Reading the interface between a nanobody and CBG26759

The target is protein CBG26759 from Caenorhabditis briggsae: MRPWFLLLLFIVAFSIANAQNEEYRKMTMWIIERQLFWLKVAIKENNYPQIVRLFNFKGAENVTGVIEEYKNVEFHVKTLEFRSTIRKNLIEGYLNTVNLLTKERRQYAVFLQRSAKSTTDWQIWMRLMSGPLDRTTPSPKI

The starting binder is a nanobody: QVQLQESGGGLVQPGGSLRLSCAASGTSRRLLETGWYRQAPGKERELVASIIGKDNIYYAESVEGRFTISRDNVKNTLYLQMNSLKPEDTAMYYCRDTRSNSWGQGTQVTVSS

A model of the two together, with the target as the first chain:
């Protein structure tokens, strides 16, 4: 078998993997953006029960805190490299916010967990980052 | 309260085109998330395409590049342009308004030679 036939098989396999990664990235970006859209609608309408259904509260977070943190912000989802494991039930990503009143910018790690409690099938949790990437940010247990 | 009425289904040959319409009534509010779903006999209802807000559009992989969703917010009408139709596109097509959890009655699309 000639070496270029093996090279051709490798190129085809590499192209297939890249297409699957791009489709996966598009799907996860859509899921995150949809979740944020409905969260902002719930905040704008002061729909506390809906916020509870959409948000995965961890530690000391509560509905009032979610409203105050996000009511005046614009979200910019960053689909940098996804770490690896969407295992059916978890999506991880990053987003930036801009406060529309103060112009303050913040960066969050974002987590979506699949949940039957939610009207979107997902609950969102966001953790404020203290630097460009803060892997030591506290993570309360589920 | 929100009422949805689909139209535009029918029988078409493979490779043909159809345009589905969904007129919304019973509300003066702007629709936020609307979409097209389909159900073939013996299968679960599946999402075909959706619009969220102003311009966030999603397509199922099986229809991307062939189908185009659009919405006229003045007429409160949702559209699905279906091109290059295949026998596997045969199904009952439904429109949905997610906020009110309203569904239309459906319109049949049959792709057969």
């Amino acid at each position: 078998m000639r070496p270029w036939f093996l090279l051709l098989l490798f190129i085809v396999a590499f192209s297939i993997a890249n297409a699957q990664n791009e489709e996966y990235r598009k799907m996860t970006m859509w899921i995150i953006e949809r979740q944020l859209f409905w969260l902002k609608v719930a905040i704008k309408e002061n729909n506390y029960p809906q916020i509870v259904r959409l948000f995965n509260f961890k530690g000391a977070e509560n509905v009032t805190g979610v409203i105050e943190e996000y009511k005046n912000v614009e979200f910019h989802v960053k689909t940098l490299e996804f770490r690896s494991t969407i295992r059916k039930n978890l999506i991880e990503g990053y987003l930036n916010t801009v406060n529309l009143l103060t112009k303050e910018r913040r960066q969050y790690a974002v987590f979506l967990q699949r949940s039957a409690k939610s009207t979107t099938d997902w609950q969102i949790w966001m953790r404020l980052m203290s630097g460009p990437l803060d892997r030591t940010t506290p993570s309360p247990k589920i | 309260q929100v009422q949805l009425q689909e139209s535009g289904g029918g029988l078409v040959q493979p490779g043909g085109s159809l345009r589905l319409s969904c007129a919304a009534s019973g509300t003066s509010r702007r629709l936020l998330e609307t979409g097209w779903y389909r159900q073939a006999p013996g299968k679960e209802r599946e999402l075909v395409a959706s619009i969220i807000g102003k311009d966030n559009i999603y397509y199922a992989e099986s229809v991307e590049g062939r189908f185009t969703i659009s919405r006229d917010n003045v007429k409160n009408t949702l559209y699905l342009q279906m091109n290059s139709l295949k026998p596997e596109d045969t199904a009952m097509y439904y429109c949905r308004d997610t906020r009110s959890n309203s569904w239309g009655q459906g319109t049949q699309v049959t792709v057969s030679s």

Residues are numbered sequentially along each chain, not by an antibody convention. The site is mostly helical, running from target E23 to E45, with the aromatic W30, F37 and W38 set among the charged E33, R34 and E45. The nanobody meets it with all three CDR loops and some framework. Both chains have an E33, so watch which is meant.

Each mutant makes one swap in the template, meaning the best design so far. All structures and binding effects here come from computation and may be mistaken.

1. Problem: Binder E33, in CDR1, packs against target R34 and W38, forming a salt bridge with the first and a hydrogen bond with the second. What does E33Q do? Solution: Predicted affinity decreases sharply, and the mutant has no reliable pose. Glutamine keeps the size and can still hydrogen-bond, so the missing negative charge opposite R34 is the likely cause.

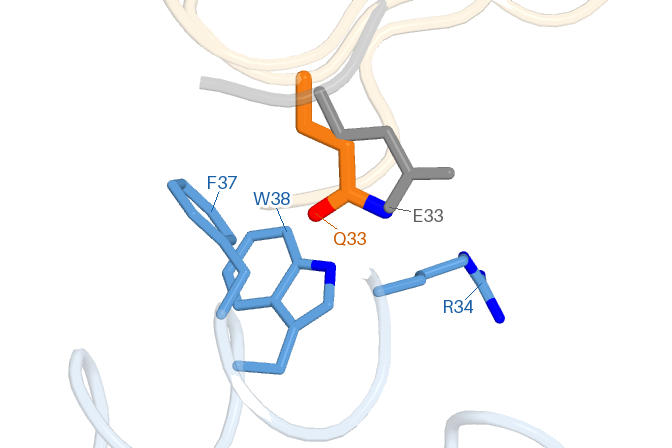
E33Q laid onto the template's pose, with the old side chain in gray, the new one in orange, and target R34, F37 and W38 in blue. In every panel, a dashed line is a polar contact in that particular model; the text counts only contacts that most of the models share.

2. Problem: Binder N56, in CDR2, hydrogen-bonds to target E33. How does N56Y compare? Solution: It is predicted to bind more weakly. The tyrosine lies against target W30 and E33, and binder S50 now packs against W30, but the hydrogen bond is gone. Extra packing apparently does not repay the loss of a polar partner for the glutamate.

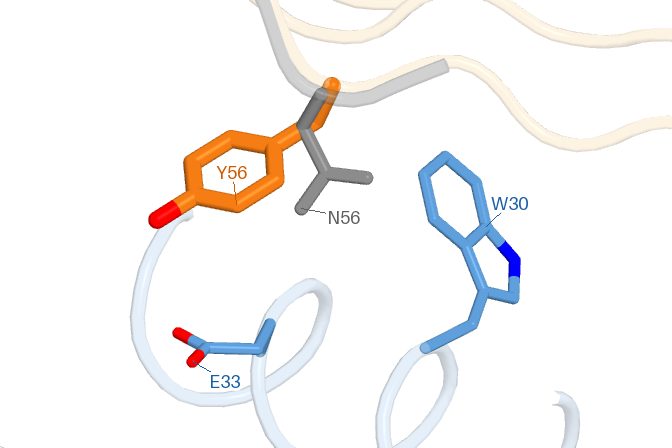
N56Y with target W30 and E33.

3. Problem: Binder I52, in CDR2, rests against target W30, R34 and F37. What follows from I52P? Solution: Predicted affinity decreases greatly, and the binder cannot be placed with confidence. Proline offers less surface to these residues, and because it restricts the backbone and lacks an amide hydrogen, it may also distort the loop.

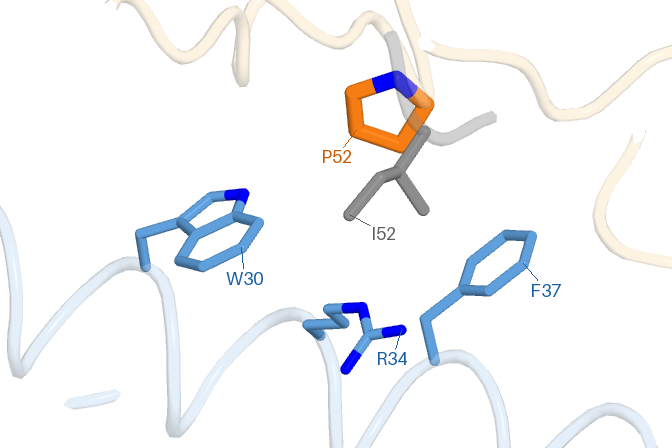
I52P laid onto the template's pose, with target W30, R34 and F37.

4. Problem: Binder G53, next along CDR2, only grazes target F37. What is the effect of G53D? Solution: The mutant is predicted to bind far more weakly, with no dependable pose. A carboxylate is a poor neighbor for a phenyl ring, and the loop may also need the backbone freedom of glycine. This swap cannot separate the two explanations.

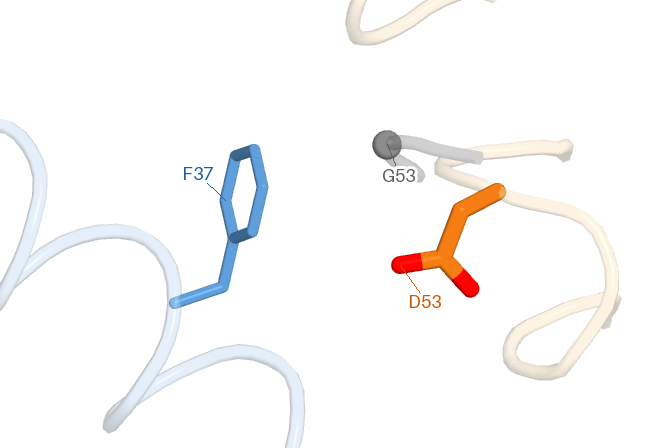
G53D laid onto the template's pose, with target F37.

5. Problem: Binder L32, in CDR1, sits against the hydrophobic patch of target F37, W38 and V41. How does L32F fare? Solution: There is a large decrease in predicted affinity, and the pose becomes uncertain. Both side chains are hydrophobic, so shape probably matters: a flat, rigid ring may not fit where the branched leucine does.

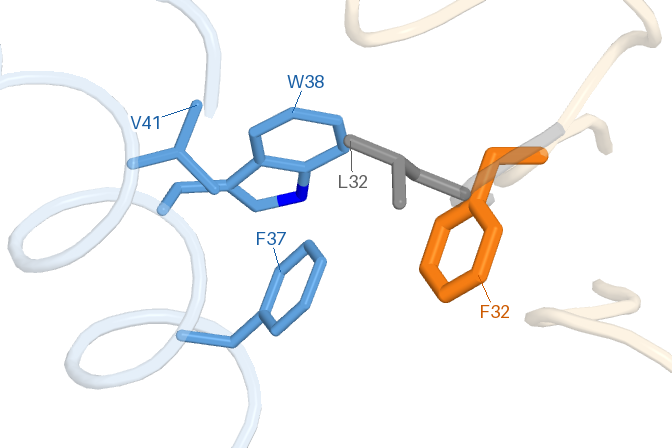
L32F with target F37, W38 and V41.

6. Problem: Binder S50, in CDR2, makes only glancing contact with target W30. What happens with S50R? Solution: Predicted affinity decreases. The arginine does pack against W30, but it brings a positive charge close to target R34, and binder I52 loses its own contact with W30. Repulsion and crowding plausibly outweigh the new packing.

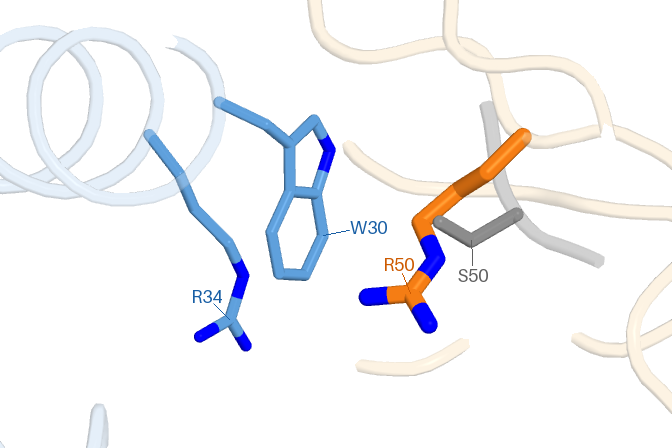
S50R with target W30 and R34.

7. Problem: Binder T98, in CDR3, leans on target W38. Valine has almost the same shape, so what does T98V do? Solution: The mutant is predicted to bind more weakly, though its pose is uncertain. The swap replaces a hydroxyl with a methyl, which suggests that the hydroxyl is useful, but the packing contact with W38 does not explain why.

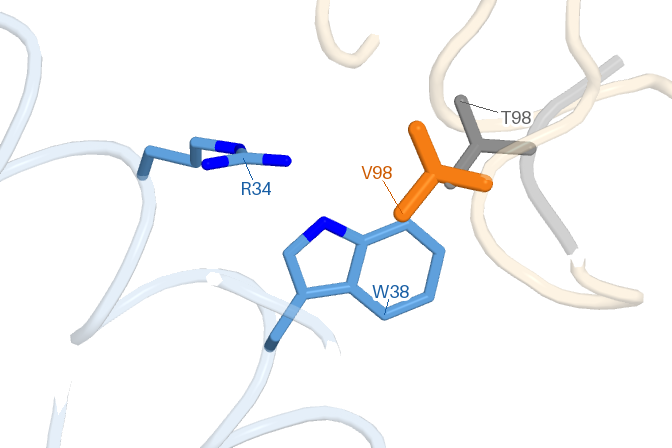
T98V with target R34 and W38.

8. Problem: Binder R99, in CDR3, lies along target W38 and forms a salt bridge with target E45. What is the result of R99N? Solution: Predicted affinity decreases steeply, and no trustworthy pose emerges. Asparagine is short and neutral, so it probably gives up both the reach across the tryptophan and the charge pairing.

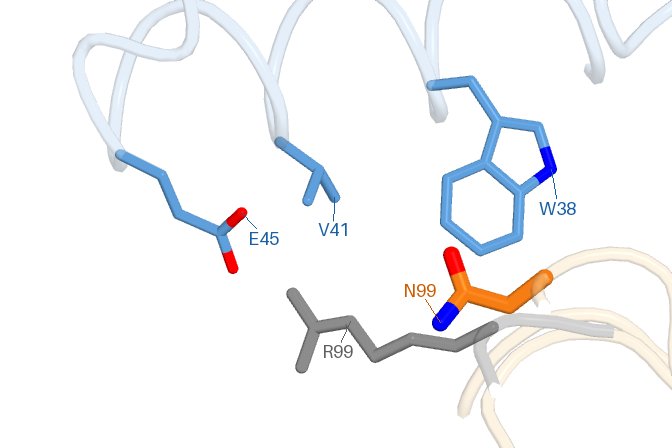
R99N with target W38, V41 and E45.

9. Problem: The template still has R99 against target W38 and E45. How does R99P compare with it? Solution: This mutant is predicted to bind more weakly, again without a reliable pose. Proline cannot form the salt bridge and stiffens the loop. Why it costs less than asparagine is not clear from the contacts.

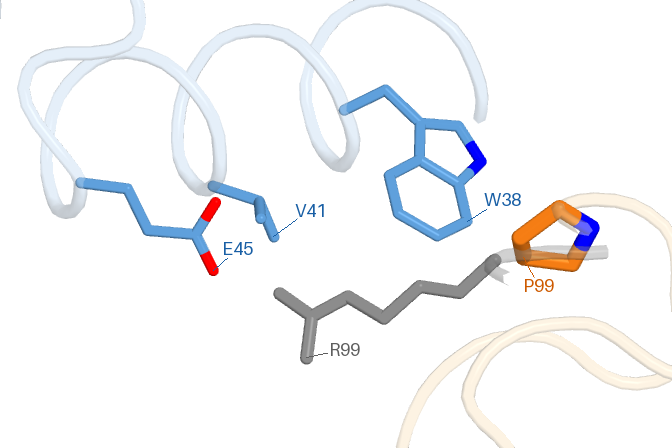
R99P with target W38, V41 and E45.

10. Problem: R99K puts another long, positive side chain in place of the arginine that touches target W38 and E45. What do you expect? Solution: Predicted affinity decreases, and the pose is in doubt. Charge alone seems insufficient. Taken together, the swaps here point to arginine's flat guanidinium group, which can lie against an aromatic ring while offering several hydrogen bonds to a carboxylate.

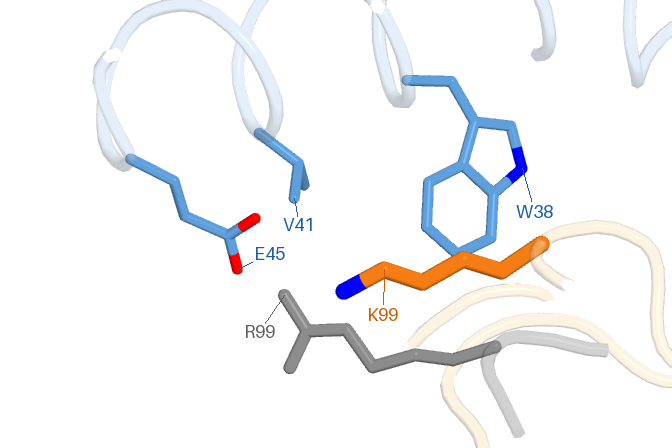
R99K with target W38, V41 and E45.

11. Problem: Return to binder S50, which just brushes target W30. What does S50D do? Solution: Predicted affinity increases, and this mutant becomes the template. The aspartate packs against W30 and hydrogen-bonds to it. Elsewhere, binder N56 gains packing with W30, while binder Y58 packs against target K26 and binder E61 forms a salt bridge with that lysine. A short hydrogen-bond acceptor seems to suit the tryptophan, and its charge, unlike arginine's, is compatible with nearby target R34.

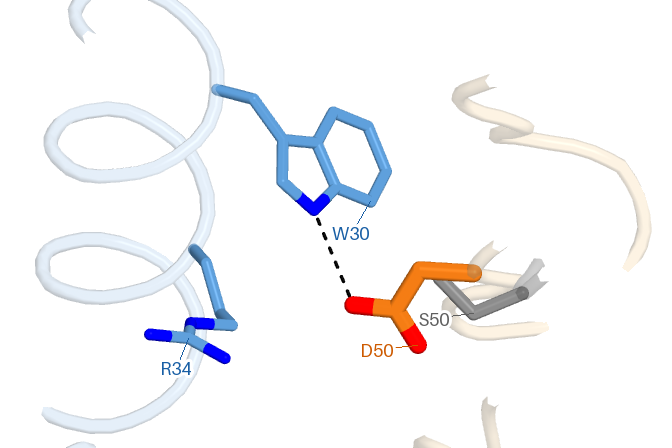
S50D with target W30 and R34.

12. Problem: In the template carrying S50D, binder N56 packs against target W30. What comes of N56R? Solution: The mutant is predicted to bind more tightly, so the swap is carried forward. Arginine keeps the W30 contact and forms a salt bridge with target E33, although binder N101 loses its packing against target T119. The gain probably comes from giving the glutamate a charged partner, which tyrosine could not do.

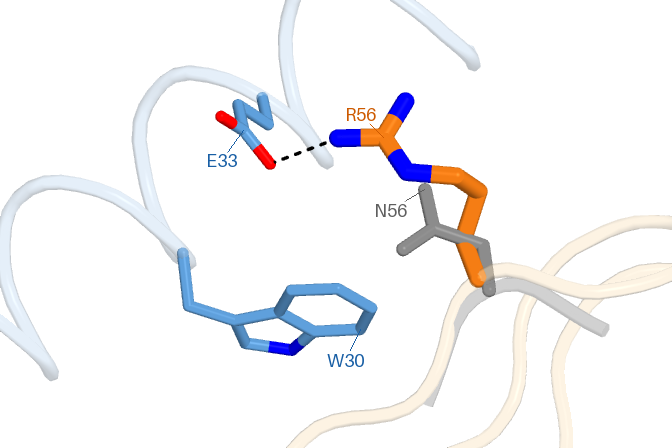
N56R with target W30 and E33.

13. Problem: Binder R96, in CDR3, sits near the like charge of target R34, hydrogen-bonds to the backbone of target T119 and forms a salt bridge with target D121. What is the net effect of R96Y? Solution: Predicted affinity decreases heavily, and the binder has no convincing pose. Any relief from repulsion appears to be outweighed by losing the arginine's polar contacts, or by the difficulty of fitting a ring here.

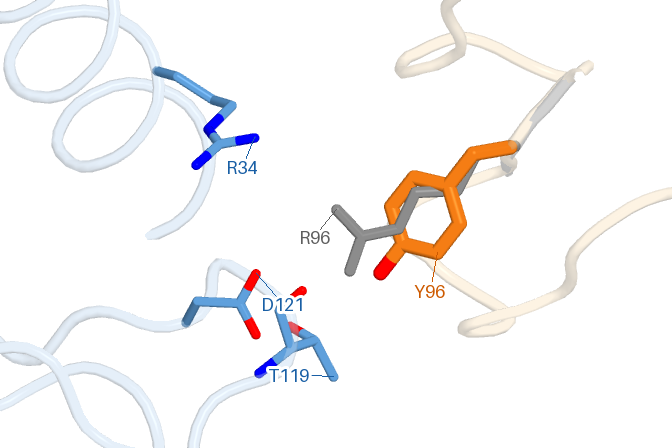
R96Y laid onto the template's pose, with target R34, T119 and D121.

14. Problem: Binder I52 still contacts target W30, R34 and F37. How does I52Y turn out? Solution: Predicted affinity increases, and I52Y joins S50D and N56R in the template. The tyrosine packs against target E33, R34 and F37. Binder L47 picks up contact with target W30, and binder T98 with target T119. In exchange, binder R56 leaves W30, binder Y59 loses a backbone hydrogen bond to target K26, and binder R96 loses its salt bridge with target D121. The broad ring may cover this stretch of helix better, though so many shifts make the cause hard to assign.

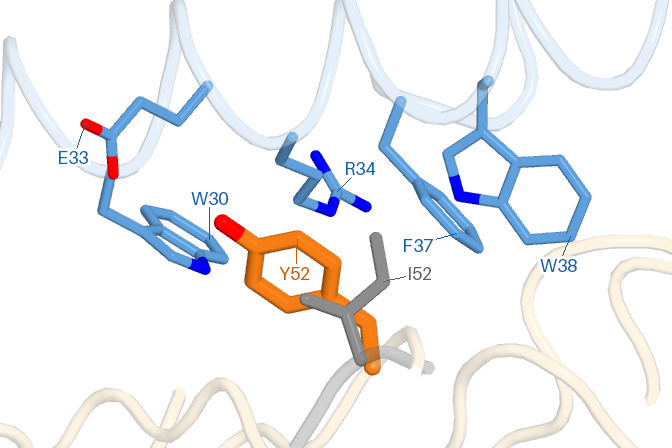
I52Y with target W30, E33, R34, F37 and W38.

15. Problem: Binder Y52 now lies against target E33, R34 and F37. What does Y52D do? Solution: It is predicted to bind much more weakly, and no secure pose is found. Aspartate might pair with R34, but it would also sit near the negative target E33 and offer little to F37. Alongside the proline result, this suggests that position 52 needs a sizable packing surface.

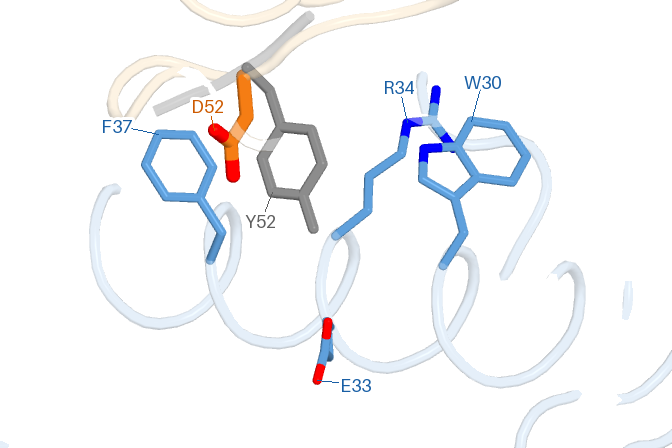
Y52D laid onto the template's pose, with target W30, E33, R34 and F37.

16. Problem: Binder R29, in CDR1, forms a salt bridge with target E45 in the template. What happens with R29N? Solution: Predicted affinity is about the same, and the template keeps R29. The asparagine makes no lasting contact with the target, so this salt bridge seems to add little, perhaps because binder R99 also pairs with E45.

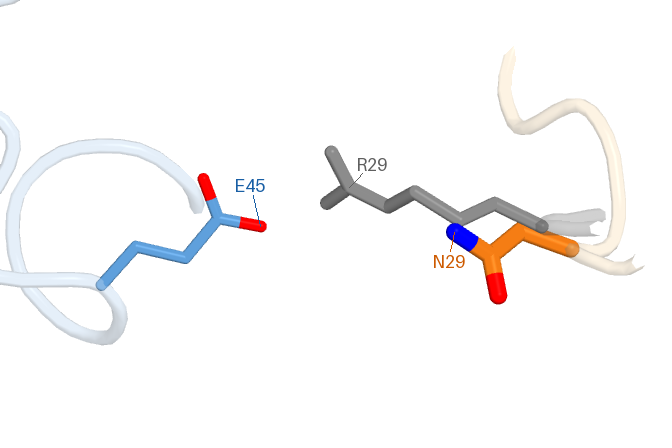
R29N with target E45.

17. Problem: Binder R56 forms a salt bridge with target E33. How does R56M, similarly long but uncharged, compare? Solution: Predicted affinity decreases sharply. Methionine finds no stable contact with the target, and binder L32 loses its packing against target F37 and V41. Binder Y52 gains contact with target W38 and binder R96 regains its salt bridge with target D121, but these apparently do not compensate. The charge pair at position 56 may help hold the wider interface in place.

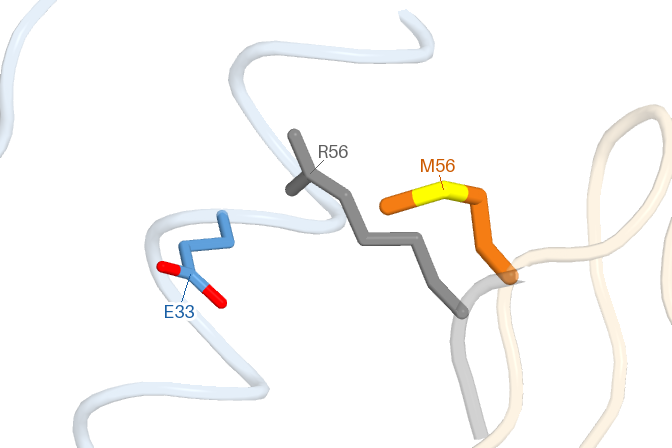
R56M with target E33.

The best design overall is the mutant from step 14, carrying S50D/I52Y/N56R, all in CDR2. It is predicted to bind far more tightly than the starting nanobody, and its interface is modelled with confidence.

Its sequence is: QVQLQESGGGLVQPGGSLRLSCAASGTSRRLLETGWYRQAPGKERELVADIYGKDRIYYAESVEGRFTISRDNVKNTLYLQMNSLKPEDTAMYYCRDTRSNSWGQGTQVTVSS

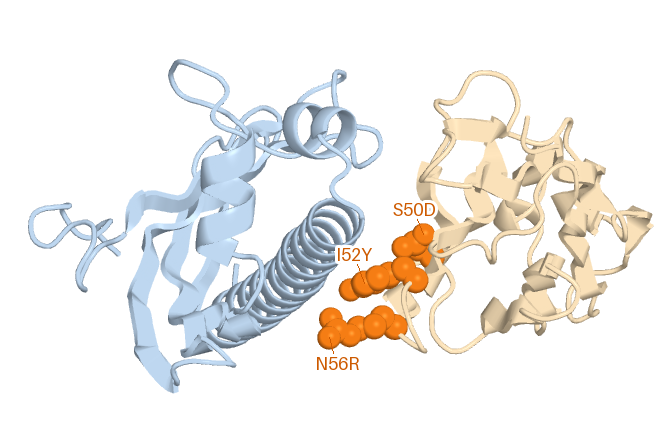
The whole final complex, with the target in pale blue, the binder in pale orange and the side chains changed from the start as orange spheres.

What does this target want from a binder? The predictions favor close packing on its aromatic residues, with matched charges alongside. In CDR1, that means leucine at 32 against target F37, W38 and V41, and glutamate at 33 to meet target R34 and W38. In CDR3, they favor arginine at 96 by the backbone of target T119, threonine at 98 against W38, and arginine at 99 spanning W38 and target E45. In CDR2, they favor a short acid at 50 to hydrogen-bond with target W30, a broad aromatic at 52 over R34 and F37, glycine at 53, and a long positive side chain at 56 for target E33. Binder L47 and Y58 also pack against W30 but are untested, while position 29 tolerates losing its charge.

The predictions argue against arginine at 50, proline or aspartate at 52, aspartate at 53, tyrosine or methionine at 56, and tyrosine at 96. They also warn against trusting resemblance, since E33Q, L32F, T98V and R99K all look conservative and all decrease predicted affinity.